# Side-chain changes in a nanobody designed against endoribonuclease L-PSP

The target is endoribonuclease L-PSP from Desulfovibrionaceae.

Target sequence: MEFINSPECSEVIGPYSHCVKAGNTYYICGQVPFHPVSGQVVGATIKEQAFQTLFNLKLVLDAAGLDITDIAKTTVFLTSMDDFNDFNEVYAEFMGDHRPARLCLGASEIAHGCLLEMDAVAYKE

Starting nanobody, numbered sequentially along the chain: QLQLVESGGGLVQAGGSMRLSCAASRNIGKEIVGWHRQAPGKQRELVAKIFSSLTMYADSVKGRFTISRDNTKNTVYLQMNSLKVEDTAVYYCAAFDYRSDEDYWGQGTQVTVSS

Predicted starting complex, target first:
Amino acid sequence: MEFINSPECSEVIGPYSHCVKAGNTYYICGQVPFHPVSGQVVGATIKEQAFQTLFNLKLVLDAAGLDITDIAKTTVFLTSMDDFNDFNEVYAEFMGDHRPARLCLGASEIAHGCLLEMDAVAYKE
Amino acid sequence: QLQLVESGGGLVQAGGSMRLSCAASRNIGKEIVGWHRQAPGKQRELVAKIFSSLTMYADSVKGRFTISRDNTKNTVYLQMNSLKVEDTAVYYCAAFDYRSDEDYWGQGTQVTVSS
């Protein structure tokens, strides 16, 4: 397995990597709406936080040599399912015509009061 | 080093349209690029930002303004429709360098909306 870490992505502050490549499958760590340098939460609304979270996901994709169309699965946690439609609007814009498998669930709490966290699994031959 | 040059500002009547351009000196596909504005006596405020296909707008401009990009020209545009007198401001293009937490700013272009 190849463990992929990049100084261009948010700081790794625990026992995990930005991305783990196992064969042709890439496992991307959970992304939250942190500023990549300061670590502060960016945005007060779900749309603002989704924008930042998807930007952070793209930084990891770039570091791994992946495109958005290489994403096979996303897992999304929202602290309120009332935010689903607004989240989905930003997510759909990010994905364009791409349609990975997706799980989206409510969670009671996410680190630092974030409104969402999401990860991804990608595949590239 | 990144240089940003705004163009397309000027005088327009209320209800009119105008398109601003922000030309970058190099590829900015990895940066968040945005338009900000500063009205006389006011603080500078975000108008719109774009990254890849993702866009975000200030509530005051939603439905009237559209941000877009042309990566082949290293240029970001702000299409402003249904302009109001309160849209009068100096409009700045900015690019955020996510690696250094540095912002690059243009010199600004004046937009004046007359009633």

No experimental data stand behind these structures or binding outcomes; all are predictions.

Design 1. Status of the binder changes Ser53→Lys and Met56→Asp: predicted affinity falls sharply versus the parent, here the starting nanobody. In the parent's CDR2, Ser53 hydrogen-bonds to the backbone of target Glu93, and Met56 lies against target Lys47, Glu48 and Phe51. The variant cannot be placed reliably, so its contacts are unknown. A short carboxylate plausibly suits neither the aromatic ring nor the glutamate nearby. Neither change is kept.

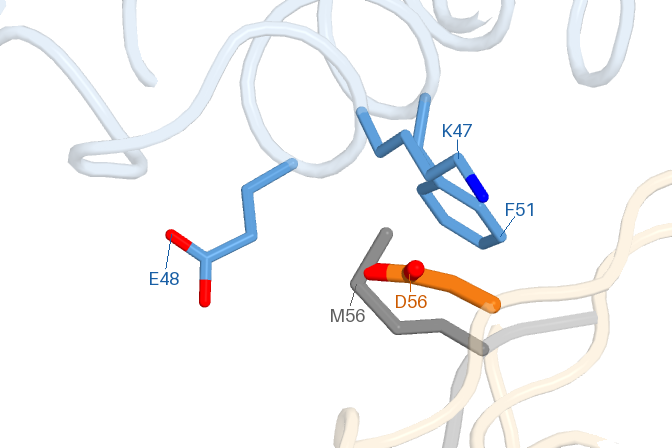
Met56→Asp beside target Lys47, Glu48 and Phe51, with the old side chain gray, the new one orange and target residues blue. These views use one predicted model apiece and draw its polar contacts as dashes; some don't hold up in repeat predictions, and the text doesn't count them.

Design 2. The CDR3 pair Phe96→Tyr and Tyr98→Trp appears beneficial to predicted binding. Tyr96 turns a packing contact with target His35 into a hydrogen bond. Trp98 gives up a hydrogen bond to target Glu8 but still covers Glu8, Phe55 and Leu59, reaches Pro36, and bonds to His35 through its own backbone. Elsewhere, binder Asp59 gains a salt bridge to target Lys47, while binder Ser53 loses its hydrogen bond. Either change could be responsible, and both carry forward.

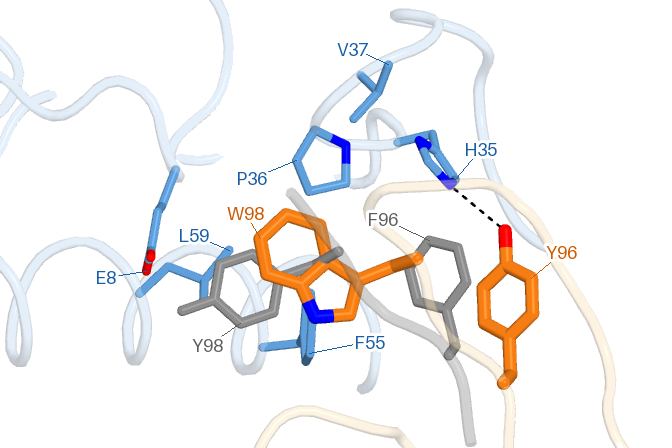
Tyr98→Trp and Phe96→Tyr with target Glu8, His35, Pro36, Val37, Phe55 and Leu59.

Design 3. The Phe51→Trp, Asp101→Asn variant, modelled with the target, is seemingly a stronger binder than its parent. In CDR2, Trp51 retains contact with target Phe55 and Lys58 and extends to Leu59, suggesting that the larger ring covers more of this helical surface. Binder residue 101 has no persistent contact before or after, although removing its charge may matter. This design becomes the parent.

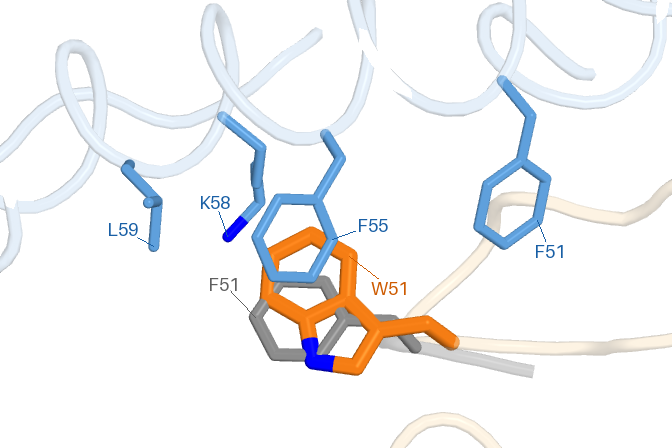
Binder Phe51→Trp with target Phe51, Phe55, Lys58 and Leu59.

Design 4. When Lys30→Arg in CDR1 and Ser100→Ile in CDR3 are modelled, the complex is stabilized. Neither position engages the target consistently in either form, so the contacts do not explain the gain. Both changes are retained.

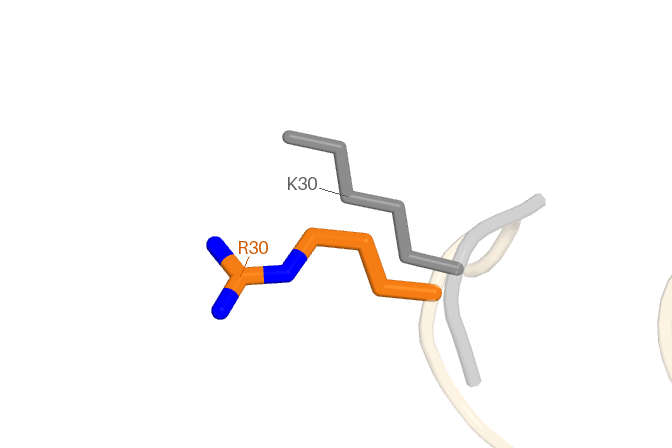
Lys30→Arg, with no target residue close enough to be drawn.

Design 5. Summary for Thr55→Arg with Met56→Lys: a large predicted setback. Arg55 rests against target Glu93 without threonine's hydrogen bond. Lys56 keeps methionine's neighbours but brings a positive charge near target Lys47 and Phe51, which may be costly. A new salt bridge from binder Arg30 to target Glu8 does not compensate, and the parent stands.

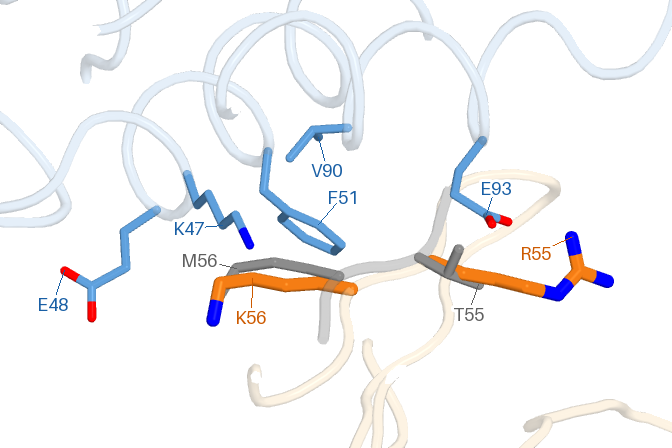
Met56→Lys and Thr55→Arg with target Lys47, Glu48, Phe51, Val90 and Glu93.

Design 6. Introduced into the parent, Leu54→Tyr and Trp98→Gly produce a large loss in predicted binding. Binder Leu54 sits among target Phe51, Leu54, Phe55 and Phe94, whereas the bulkier, more polar tyrosine meets only Glu93 and Phe94. Lacking a side chain, Gly98 leaves target Pro36, Phe55 and Leu59 and merely grazes Glu8 and Val37. The binder shifts, and its Thr55 and Tyr96 lose their hydrogen bonds. Lost hydrophobic packing at both sites probably contributes. The pair is discarded.

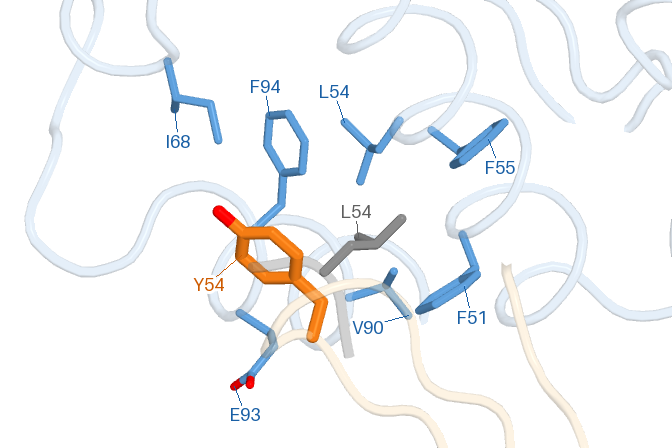
Binder Leu54→Tyr with target Phe51, Leu54, Phe55, Glu93 and Phe94.

Design 7. Status of Trp51→Phe with Met56→Leu: computed affinity is greatly diminished. The smaller ring keeps target Phe55 but loses Lys58 and Leu59. Leu56 touches the same residues as methionine, although its branched shape may fit them less well. The effects cannot be separated, and neither change is kept.

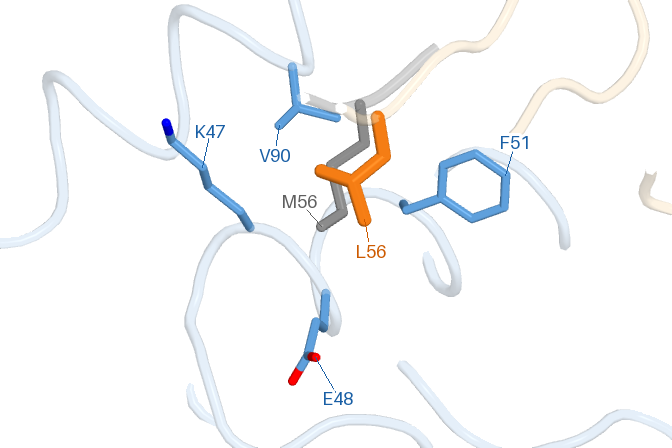
Met56→Leu with target Lys47, Glu48, Phe51 and Val90.

Design 8. Ile32→Leu with Leu54→Phe appears strongly detrimental to predicted binding. In CDR1, Ile32 spans target Phe51 and Phe55, while leucine reaches only Phe51. Binder Phe54 also loses target Phe55, contacting Val90 and Glu93 instead. Withdrawal from Phe55 at both positions may explain the loss. The parent is unchanged.

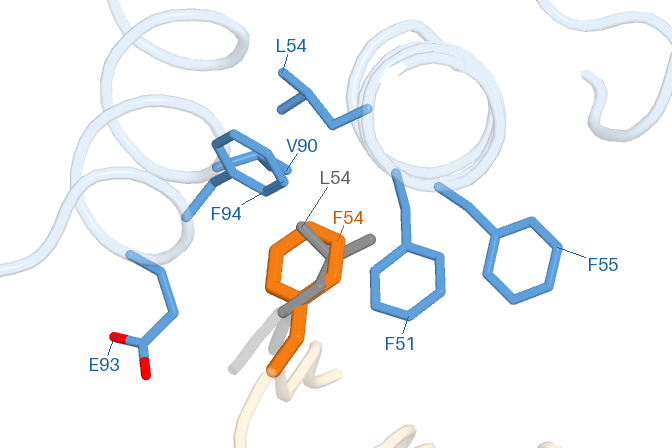
Binder Leu54→Phe with target Phe51, Leu54, Phe55, Val90, Glu93 and Phe94.

Design 9. The Leu54→Phe, Tyr96→Arg variant is modelled as a much weaker binder. Phe54 again trades target Phe55 for Val90 and Glu93. Arg96 lies against target His35 without a hydrogen bond, although binder Asn101 now supplies one. Repeated losses with aromatics at binder position 54 suggest a site sized for leucine, but each involves a second change. Both changes are dropped.

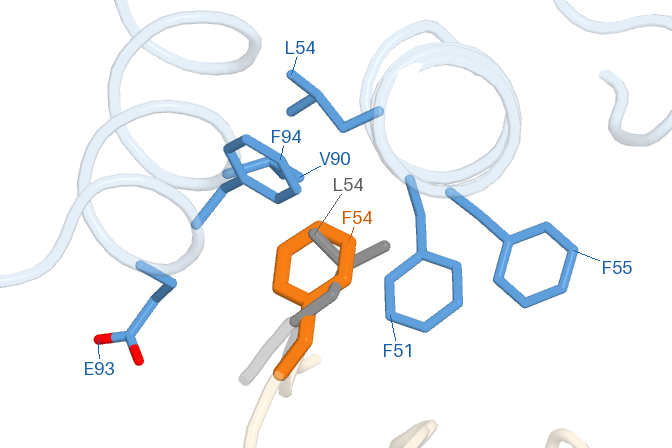
Binder Leu54→Phe amid target Phe51, Leu54, Phe55, Val90, Glu93 and Phe94.

Design 10. When Met56→Phe and Trp98→Phe are modelled, the complex is markedly destabilized. Phe56 keeps methionine's partners, and Phe98 loses only target Val37, so the contacts say little about so large a loss. A rigid ring may fit poorly at position 56, or the smaller ring at 98 may bury less surface. The parent stands.

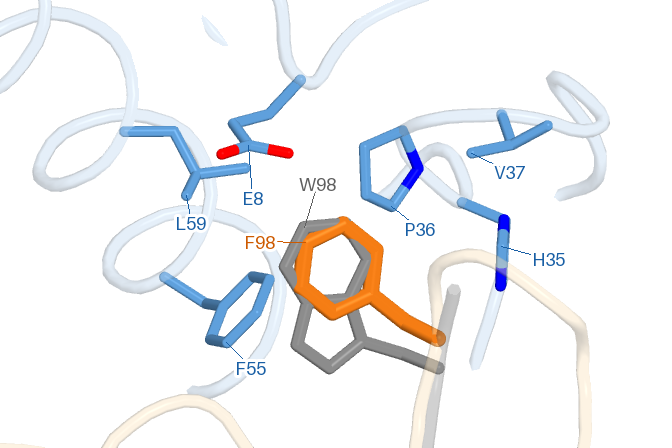
Trp98→Phe with target Glu8, His35, Pro36, Val37, Phe55 and Leu59.

Design 11. Summary for Tyr96→Glu with Trp98→Tyr: a predicted setback. Glu96 makes no lasting contact, and target His35 bonds to binder Asn101 instead. Tyr98 recovers the hydrogen bond to target Glu8 and keeps most of the packing, except with Val37. These polar contacts apparently do not offset the reduced aromatic surface, and the pair is not retained.

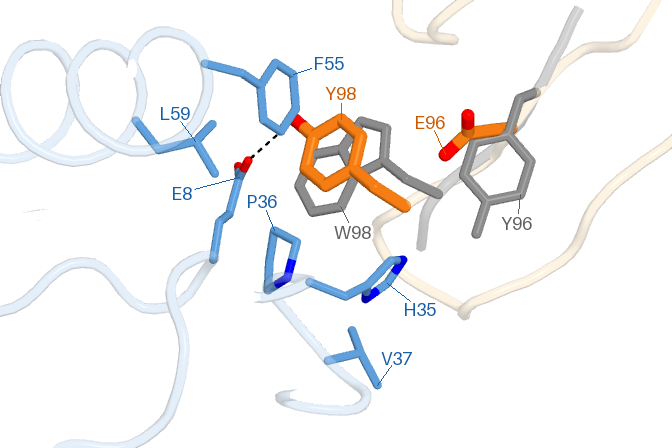
Trp98→Tyr and Tyr96→Glu with target Glu8, His35, Pro36, Val37, Phe55 and Leu59.

Design 12. Introduced into the parent, Trp51→Arg and Tyr57→Phe produce a large loss in computed binding. Arg51 holds target Phe55 but loses Lys58 and Leu59, perhaps because the lysine repels it. Without the hydroxyl, binder residue 57 loses its glancing contacts with target Glu89 and Glu93. Neither change carries forward.

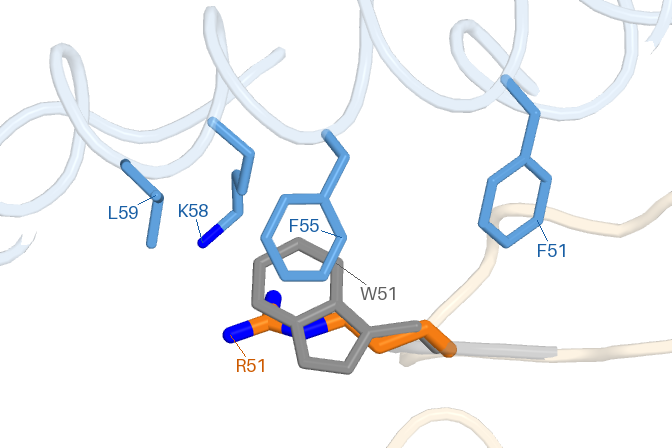
Trp51→Arg with target Phe51, Phe55, Lys58 and Leu59.

Design 13. Status of Glu31→Phe with Thr55→Ala: predicted affinity improves over the parent. Residue 31 in CDR1 has no persistent target contact in either form. Ala55 gives up the hydrogen bond to target Glu93 and only brushes Phe51, Val90 and Glu93. That bond thus seems dispensable, although the contacts leave the gain unexplained. This design becomes the parent.

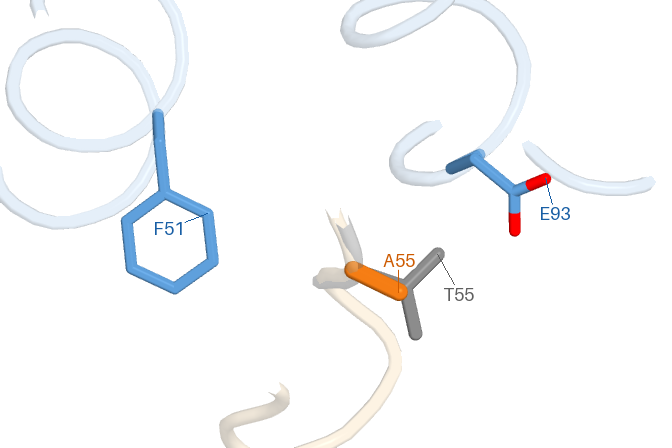
Thr55→Ala with target Phe51 and Glu93.

Design 14. Trp51→Phe with Ser53→Arg appears roughly inconsequential for predicted binding. The smaller ring again loses target Lys58 and Leu59, while the long Arg53 settles against target Ile68, which serine scarcely reaches. The effects may cancel, or both may be small. The parent is kept.

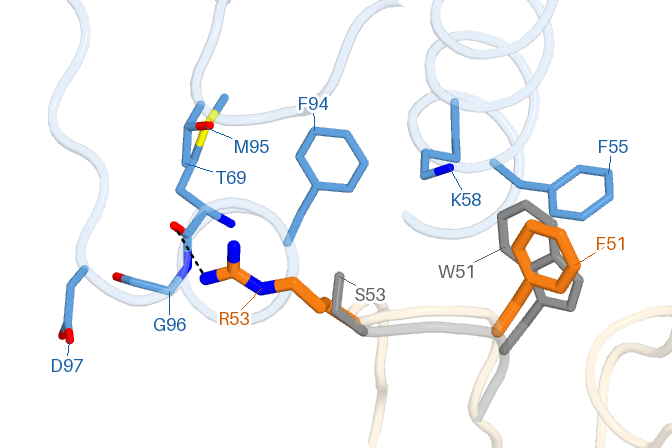
Trp51→Phe and Ser53→Arg with target Phe55, Lys58, Thr69 and Phe94 through Asp97.

Design 15. The Ile32→Met, Trp51→Phe variant is modelled as a far weaker binder. Both new side chains keep their predecessors' target partners, so the contacts offer no explanation. Because Trp51→Phe is tolerated in design 14, flexible methionine may be a poor substitute for isoleucine against target Phe51 and Phe55, although Arg53 confounds that comparison. The pair is discarded.

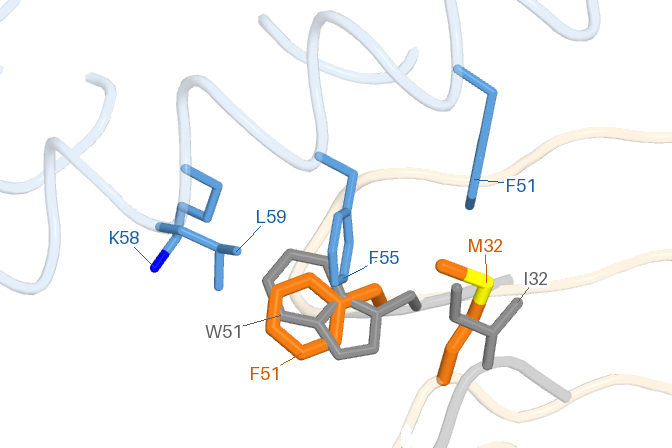
Trp51→Phe and Ile32→Met with target Phe51, Phe55, Lys58 and Leu59.

Design 16. When Ser53→Ala and Tyr96→Asn are modelled, the complex is destabilized. Ala53 loses only faint contacts with target Ile68 and Phe94. The short Asn96 hardly reaches target His35, which again bonds to binder Asn101. Loss of the tyrosine is the likelier cause, though it is not tested alone. Neither change is kept.

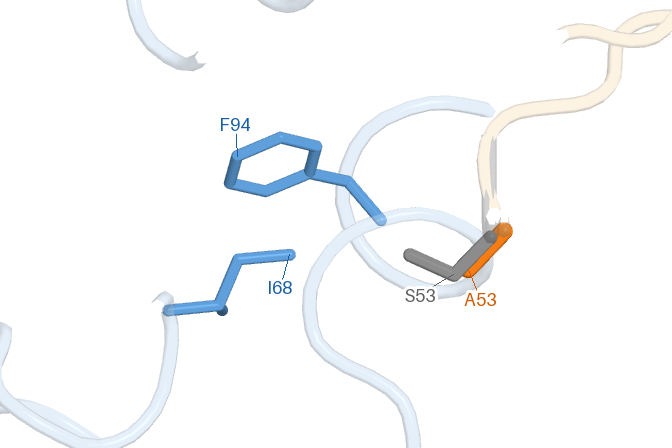
Ser53→Ala with target Ile68 and Phe94.

Design 13 is the best overall, with a confidently modelled interface and far better predicted binding than the starting nanobody. It carries Lys30→Arg, Glu31→Phe, Phe51→Trp, Thr55→Ala, Phe96→Tyr, Tyr98→Trp, Ser100→Ile and Asp101→Asn.

Final sequence: QLQLVESGGGLVQAGGSMRLSCAASRNIGRFIVGWHRQAPGKQRELVAKIWSSLAMYADSVKGRFTISRDNTKNTVYLQMNSLKVEDTAVYYCAAYDWRINEDYWGQGTQVTVSS

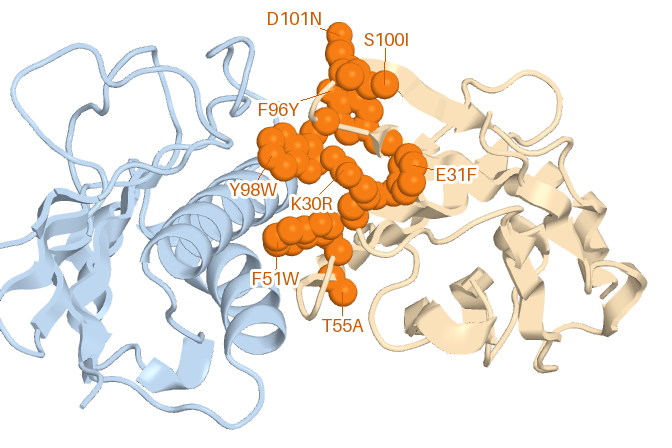
The final complex, with the target pale blue, the binder pale orange and side chains that differ from the start as orange spheres.

The predictions favor a binder that covers the hydrophobic helical face around target Phe51, Phe55 and Leu59 with closely fitting side chains. On the binder, this means branched aliphatics at Ile32 and Leu54, a flexible, uncharged Met56, and broad aromatics at Trp51 and Trp98, although phenylalanine at 51 is tolerated alongside Arg53. Polar contacts surround this core: binder Tyr96 hydrogen-bonds to target His35, and binder Asp59, Lys62 and Arg99 form salt bridges with target Lys47, Glu89 and Glu8, respectively.

The predictions disfavor charge at binder positions 51 and 56, aromatics at 54, smaller residues at 98, non-aromatic residues at 96, and even conservative replacements of Ile32 or Met56. Because the changes come in pairs, each of these single-position preferences remains an inference.